Interviewer: A tryptophan sits on a loop of the Gemmataceae flagellar export chaperone FliS, beside a stretch of hydrophobic helix surface. That is the site for a 63-residue minibinder.

The target is: MNPYRRYQQQSEPATGWTRMDLLLALYDKALERLDKAEAALQARDQAGAVTLLLKAQQIVMALAEGVRVEVNPEVNGNILRLYEYAAHELARADLEGVGNVRKVLRTLREGFEAVRAEGNAMERDGRLTPMSHAAVVAATA

The starting binder is: SFLDAYESFSGSWDYARAYLRKFVSLGAAESEEIVDEIAESFGLSEEETEELREEYRAAKRAQ

Predicted starting complex, target first:
Amino acid sequence: MNPYRRYQQQSEPATGWTRMDLLLALYDKALERLDKAEAALQARDQAGAVTLLLKAQQIVMALAEGVRVEVNPEVNGNILRLYEYAAHELARADLEGVGNVRKVLRTLREGFEAVRAEGNAMERDGRLTPMSHAAVVAATA
Amino acid sequence: SFLDAYESFSGSWDYARAYLRKFVSLGAAESEEIVDEIAESFGLSEEETEELREEYRAAKRAQ
Repeated sequence: MNPYRRYQQQSEPATGWTRMDLLLALYDKALERLDKAEAALQARDQAGAVTLLLKAQQIVMALAEGVRVEVNPEVNGNILRLYEYAAHELARADLEGVGNVRKVLRTLREGFEAVRAEGNAMERDGRLTPMSHAAVVAATA
Repeated sequence: SFLDAYESFSGSWDYARAYLRKFVSLGAAESEEIVDEIAESFGLSEEETEELREEYRAAKRAQ
């Protein structure tokens, strides 16, 4: 785990973003949008809440698009179902839906956070498909 | 396990590139400086980086 690589908490410039950092940052932004939507609902600002909940739903849908069920059908199937549930609950545009989605996203984030050190090691050791365009171009015939 | 799920999230160049574009276009980047940091970390070309900067600016205008 990189203690200096917290998406929303940087006391000093951090080195290097990983794919795990990106994933966790997406969760954090979605959770931020839920918190703001909750405040808007409590202030009876329904239009503001709907705008924020649609933006949170866009993040959930982006996360769902990245799930490759064929890689691990049991685990990834469960995660996909949770994303689908979350998208449905966000559409309720009410406090109960917000609470339900917050629980799902926190649970999933905690799971990925728990394996952050191992995921970052996979990135460092080259065990993940490279994201570098230059490396892809260099490998093509 | 969650490690397996992470590997599937990160296991395709096309998905990783698409996810980075989504991260920026959905307004998850807090500043253009963060876009620059991510682009450097992932070894993007200057052209790719400028595309992401423009997506960031478009996302800010839509907020």

How do they fit together?

Designer: All structures and changes in binding here are computed, not measured. Binder helix 3 covers that tryptophan, the target's Trp17. Helix 2 crosses target Leu22 and Leu26, while helix 1 lies along target Arg19, Met20 and Phe112.

Interviewer: The first step is S1I with F9Y. Binder Ser1 grazes target Asn72 and Val75, and Phe9, in helix 1, rests on target Arg19 and Leu23. What's the pair likely to do to binding?

Designer: Likely diminish it greatly. The variant has no reliable pose, so contacts can't tell us which swap is responsible.

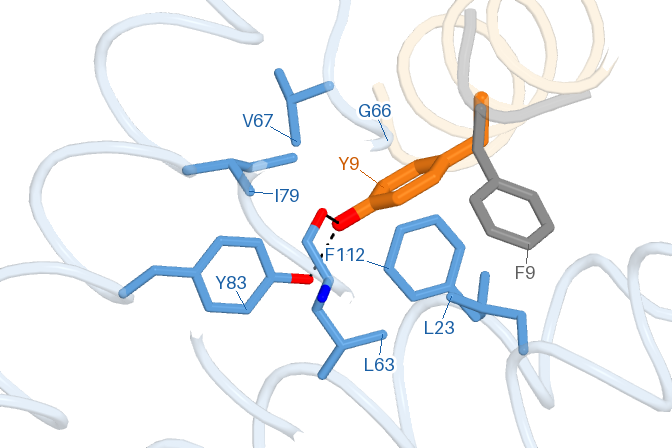
F9Y near target Leu23, Leu63 and Phe112, with the old side chain gray, the new one orange and target residues blue. In every panel, a dashed line is a polar contact in that particular model; some don't hold up in repeat predictions, and the text doesn't count them.

Interviewer: Binder Phe42, in helix 3, nestles among target Trp17, Thr18, Arg19, Leu22 and Met131, while Glu48 skims target His133. With F42L and E48D, would the binder hold on more firmly?

Designer: No, far less firmly, by prediction. Leu42 only brushes target Trp17 and Leu22, and Asp48 has no lasting contact. Leucine may be too small to replace the ring.

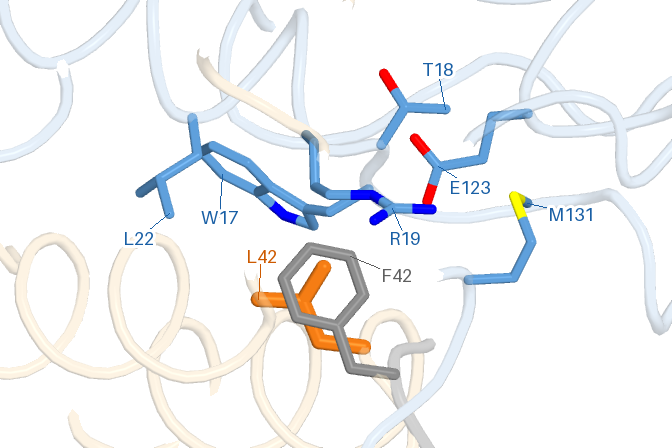
F42L among target Trp17, Arg19, Leu22 and Met131.

Interviewer: Take F42L alone, in that same pocket. Does it retain, exceed or fall short of the starting design's binding?

Designer: It is predicted to fall short, though less severely than the pair. Leu42 keeps target Thr18 and Met131 but loses Trp17, Arg19 and Leu22. The broad aromatic ring probably bridges surfaces that leucine cannot span.

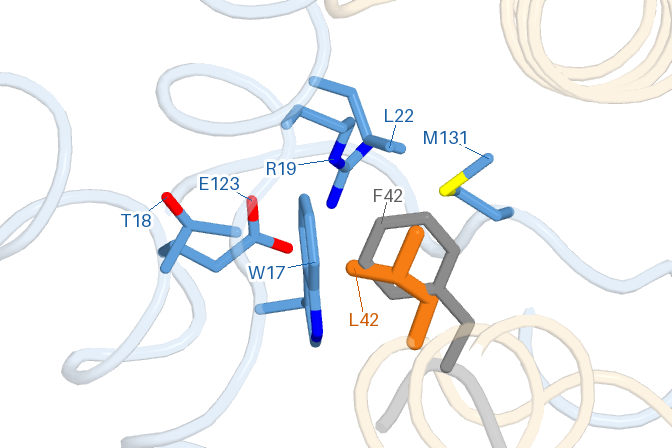
F42L beside target Trp17, Thr18 and Met131.

Interviewer: Also in helix 3, Glu37 hydrogen-bonds to target Trp17 and Ile38 leans against it. Does E37D with I38P weaken binding?

Designer: Yes, sharply in the prediction, and no dependable pose emerges. Proline lacks the amide hydrogen a helix needs and may distort this one, though the swaps aren't separated.

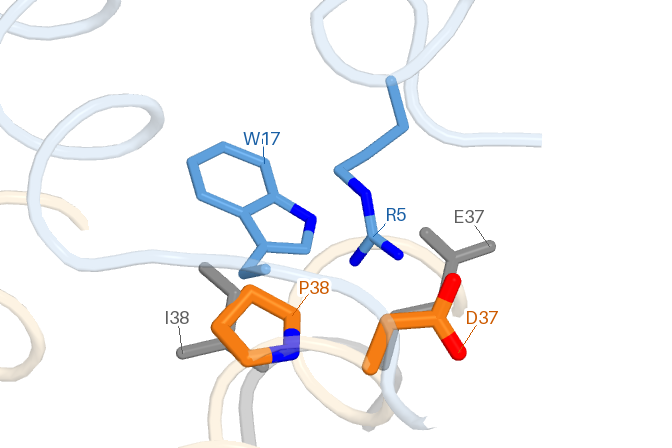
E37D and I38P near target Arg5 and Trp17.

Interviewer: The binder's Leu26, in helix 2, touches target Gln58 and Ile59, with a backbone hydrogen bond to target Arg33. How would L26N change engagement?

Designer: It weakens predicted engagement greatly, leaving the pose uncertain. Polar asparagine is presumably a poor partner for the target's oily Ile59.

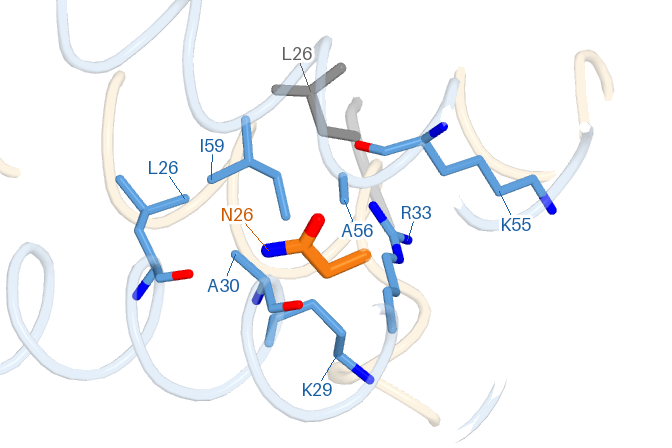
L26N laid onto the earlier design's pose, near target Arg33, Lys55 and Ile59.

Interviewer: Binder Ser10 meets target Arg19 and Leu128, with a backbone hydrogen bond to the arginine, and Ala16 touches target Met131. Is S10F with A16Y a gain or a loss?

Designer: A predicted gain, and it becomes the current lead. Both rings lie against target Arg19, and Tyr16 keeps Met131. Arginine's long chain and flat charged tip suit aromatic neighbours, which may explain it, but neither swap can take sole credit.

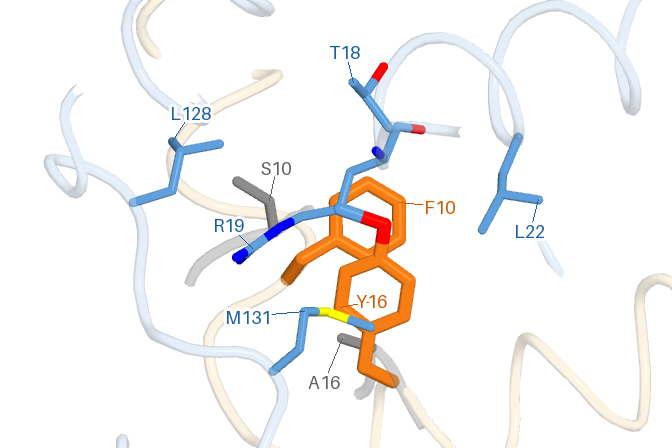
S10F and A16Y around target Arg19, Leu128 and Met131.

Interviewer: In that lead, Asp4 grazes target Asn72. Binder Ser41 sits against target Gly16 and Trp17, hydrogen-bonding to the tryptophan's backbone. What are D4N and S41A likely to do?

Designer: Likely diminish binding. Asn4 remains marginal, while Ala41 keeps both neighbours but loses the hydrogen bond. The missing hydroxyl is a plausible cause.

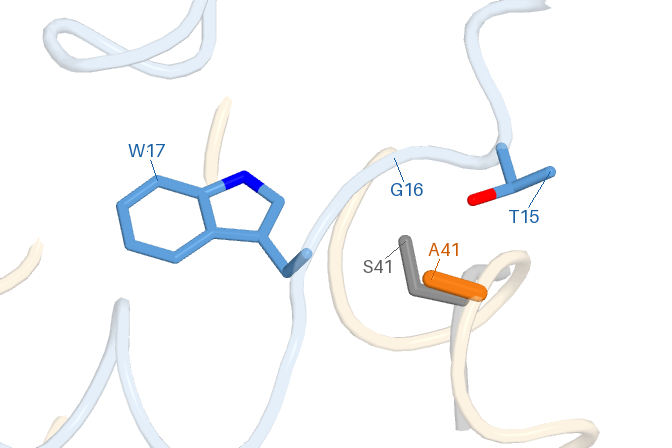
S41A beside target Thr15, Gly16 and Trp17.

Interviewer: Suppose S41A, at that same loop, comes with L20F, where binder Leu20 lightly touches target Leu22. Would the grip be firmer?

Designer: No, the modelled grip is much weaker. Phe20 finds no steady partner, Ala41 only skims target Ala14 and Gly16, and binder Glu30 loses its salt bridge to target Lys29. The binder seems to shift, perhaps from added bulk combined with a lost anchor.

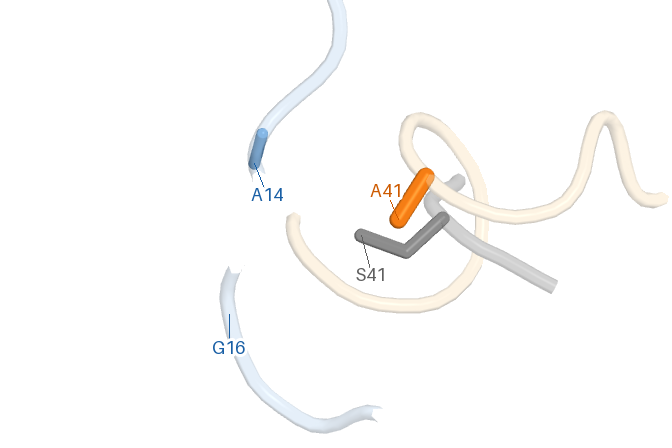
S41A near target Ala14 and Gly16, with the old binder laid onto the new pose.

Interviewer: In helix 2, Tyr16 rests on target Arg19 and Met131, and Tyr19 just reaches target Leu63. Does Y16A with Y19F match, exceed or fall short of the current lead?

Designer: It exceeds it in predicted binding, and both swaps carry forward alongside S10F. Ala16 makes only faint contact, but Phe19 settles onto target Leu22 and Leu26. Shedding the hydroxyl may let the ring sit better among leucines, though that swap isn't isolated.

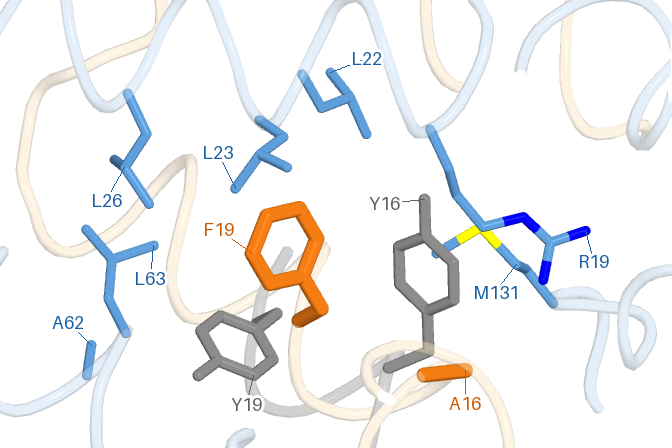
Y19F and Y16A near target Arg19, Leu22, Leu26 and Met131.

Interviewer: Binder Phe9 now lies against target Leu63 and Gly66. Does F9Q weaken binding?

Designer: No, it strengthens predicted binding and joins the current lead. Gln9 contacts target Gly66 and Val67, while binder Phe10 gains target Leu23 and a backbone hydrogen bond to Arg19. A slimmer, flexible side chain may give the neighbouring ring room to settle.

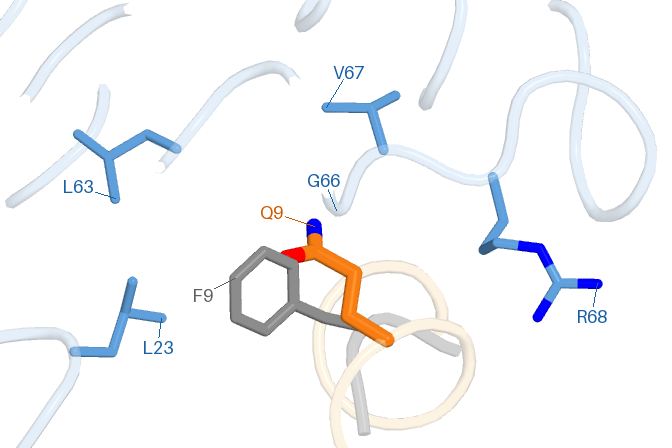
F9Q near target Leu23, Gly66 and Val67.

Interviewer: Tyr6, in helix 1, is surrounded by target Arg19, Met20, Phe112, Gly119 and Leu128, and hydrogen-bonds to Met20's backbone. Ala58, in helix 4, has no regular target contact. How would Y6F with A58E change engagement?

Designer: It weakens computed engagement. Phe6 keeps those neighbours and adds target Met122, but the hydrogen bond goes, which may be the cost. Glu58 stays off the interface.

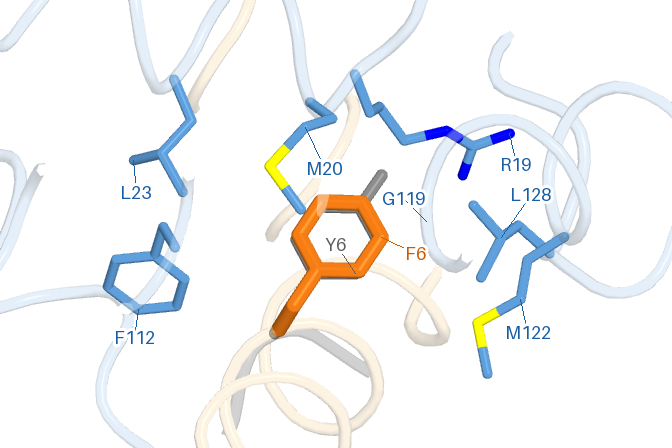
Y6F among target Met20, Phe112 and Met122.

Interviewer: Now pair Y6F with L3I, where binder Leu3 touches target Val115, Glu118 and Met122. Gain or loss?

Designer: A loss, by prediction. Ile3 keeps the same partners, and Phe6 again lacks the bond to target Met20, so suspicion falls on the shared swap.

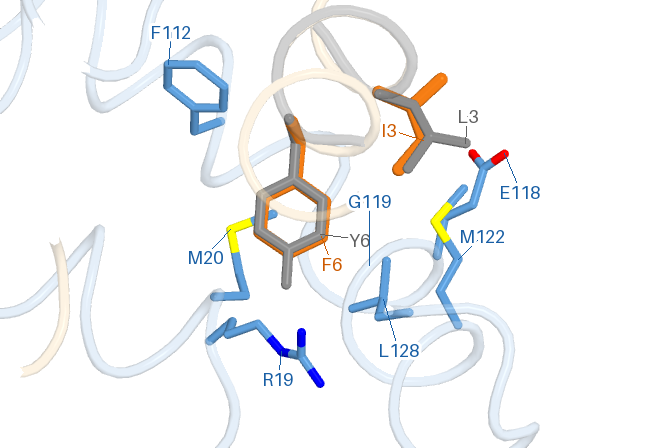
Y6F and L3I near target Met20, Glu118 and Met122.

Interviewer: The next step puts Y6H in that pocket and adds R17M in helix 2, where Arg17 leans on target Met131. What's the likely effect on binding?

Designer: Likely a steep drop. His6 keeps only target Met20 and Phe112, without the hydrogen bond, and Met17 has no stable contact. The smaller, more polar ring probably underfills the pocket, but both swaps may contribute.

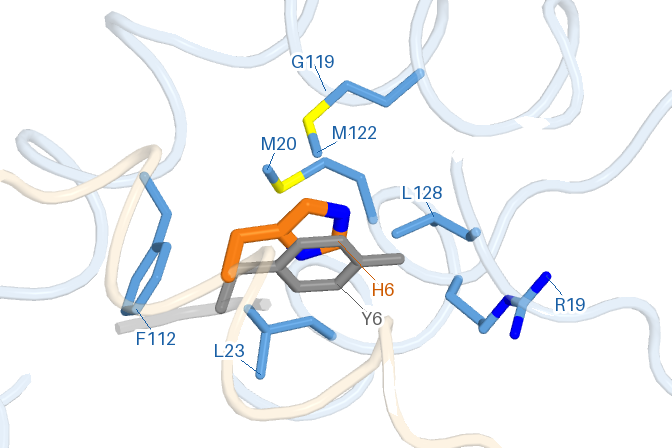
Y6H among target Arg19, Met20, Phe112 and Leu128.

Interviewer: Binder Phe2 covers target Ile79, Leu108, Gly111, Phe112 and Val115, while Ile38 meets target Trp17 and Leu22. Would F2W with I38G hold more firmly?

Designer: No, it's expected to hold far less firmly. Trp2 keeps that patch except Ile79, whereas Gly38 hardly reaches target Trp17. Glycine removes a hydrophobic side chain and may loosen helix 3; the tryptophan's share is unclear.

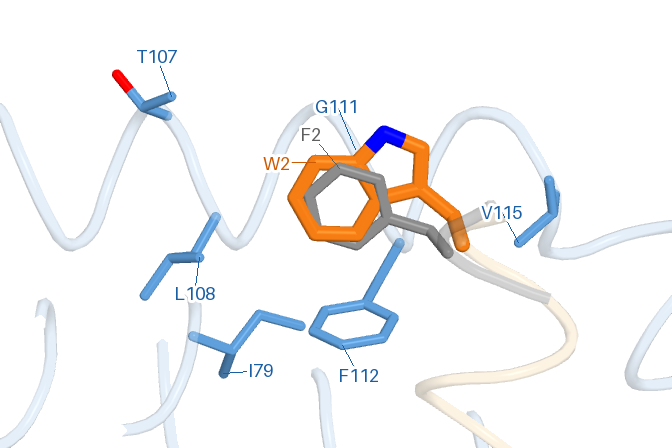
F2W against target Ile79, Leu108, Phe112 and Val115.

Interviewer: Binder Phe10 lies on target Arg19 and Leu23, and Ser41 still bonds to the backbone of target Trp17. Does F10Y with S41R retain, exceed or fall short of the current lead's binding?

Designer: It falls far short in the prediction. Tyr10 preserves the old contacts, while Arg41 stays against target Gly16 and Trp17 without the hydrogen bond. As with alanine, that suggests serine matters here, although position 41 never changes alone.

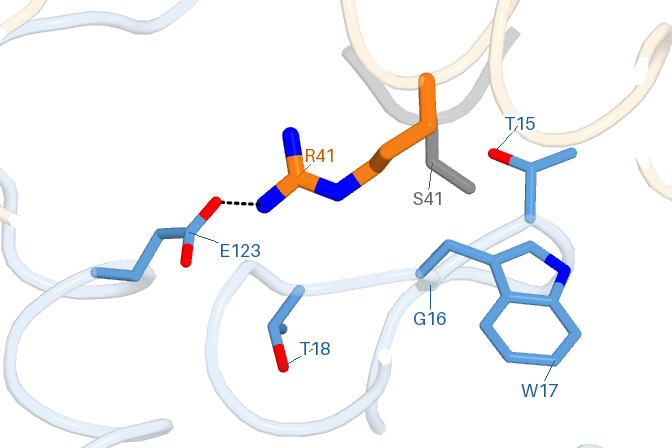
S41R beside target Gly16, Trp17 and Thr18.

Interviewer: Return to binder Tyr6 and its bond to target Met20. Does Y6F by itself weaken binding?

Designer: Yes, it's predicted to. Phe6 keeps the surrounding contacts and even adds target Leu23 and Met122. This isolates the hydroxyl, and suggests extra packing doesn't repay the lost hydrogen bond.

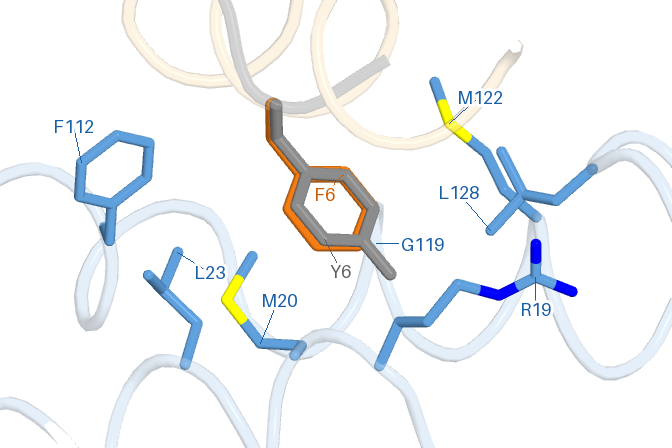
Y6F among target Met20, Leu23, Phe112 and Met122.

Interviewer: Binder Arg17 rests on target Met131, and Gly27, in a loop, brushes target Lys29 and Arg33. How would R17D with G27A change engagement?

Designer: Modelled engagement weakens. Asp17 scarcely reaches the methionine, and Ala27 keeps the same light contacts. Aspartate may be too short, or the loop may need glycine's flexibility.

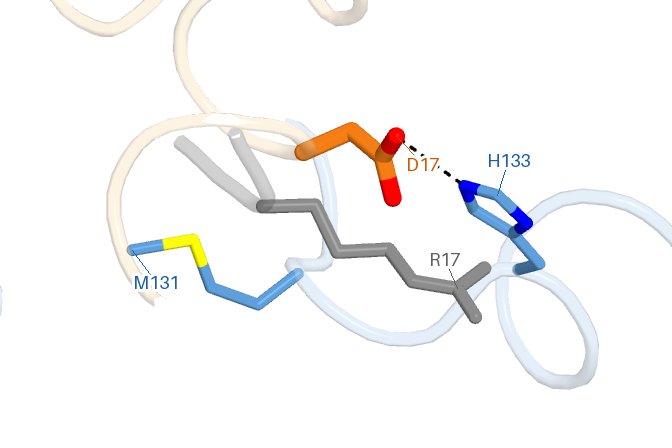
R17D near target Met131 and His133.

Interviewer: Binder Ala5 touches target Phe112, and Phe19 sits among target Leu22, Leu23, Leu26 and Leu63. Is A5Y with F19R a gain or a loss, in your view?

Designer: A predicted loss. Tyr5 adds target Val67, Asn76 and Ile79, but the binder's new Arg19 only grazes the leucines. Putting a charge on that oily patch probably outweighs any benefit from the tyrosine.

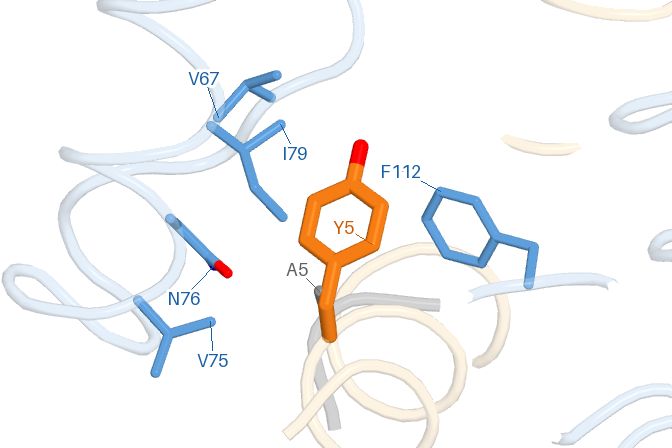
A5Y near target Val67, Asn76, Ile79 and Phe112.

Interviewer: Which design comes out best overall?

Designer: The one carrying F9Q, S10F and Y19F. It is predicted to bind far better than the start, with a confidently modelled interface.

Its sequence is: SFLDAYESQFGSWDYARAFLRKFVSLGAAESEEIVDEIAESFGLSEEETEELREEYRAAKRAQ

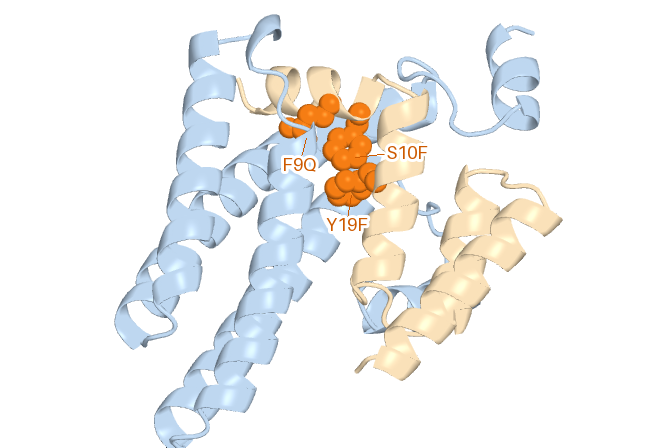
The final complex, with the target pale blue, the binder pale orange and the side chains changed by F9Q, S10F and Y19F as orange spheres.

Interviewer: What does this target want from a binder?

Designer: The predictions favor aromatic packing secured by hydrogen bonds to the target's backbone. In binder helix 1, that means Tyr6 with its hydroxyl for target Met20, flexible Gln9, and Phe10 against target Arg19, with Phe2 covering the patch around target Phe112. In helix 2, they favor Phe19 on the target's leucines and a hydrophobic Leu26 against target Ile59. In helix 3, Ile38, Ser41 and Phe42 hold the target's Trp17 loop.

The evidence is cleanest at binder positions 6, 9, 26 and 42, where single swaps isolate the effect; the rest is inferred from pairs. The predictions argue against shrinking the rings at 6 or 42, dropping the hydroxyls at 6 or 41, placing a charge at 19 or a polar side chain at 26, and putting proline or glycine at 38.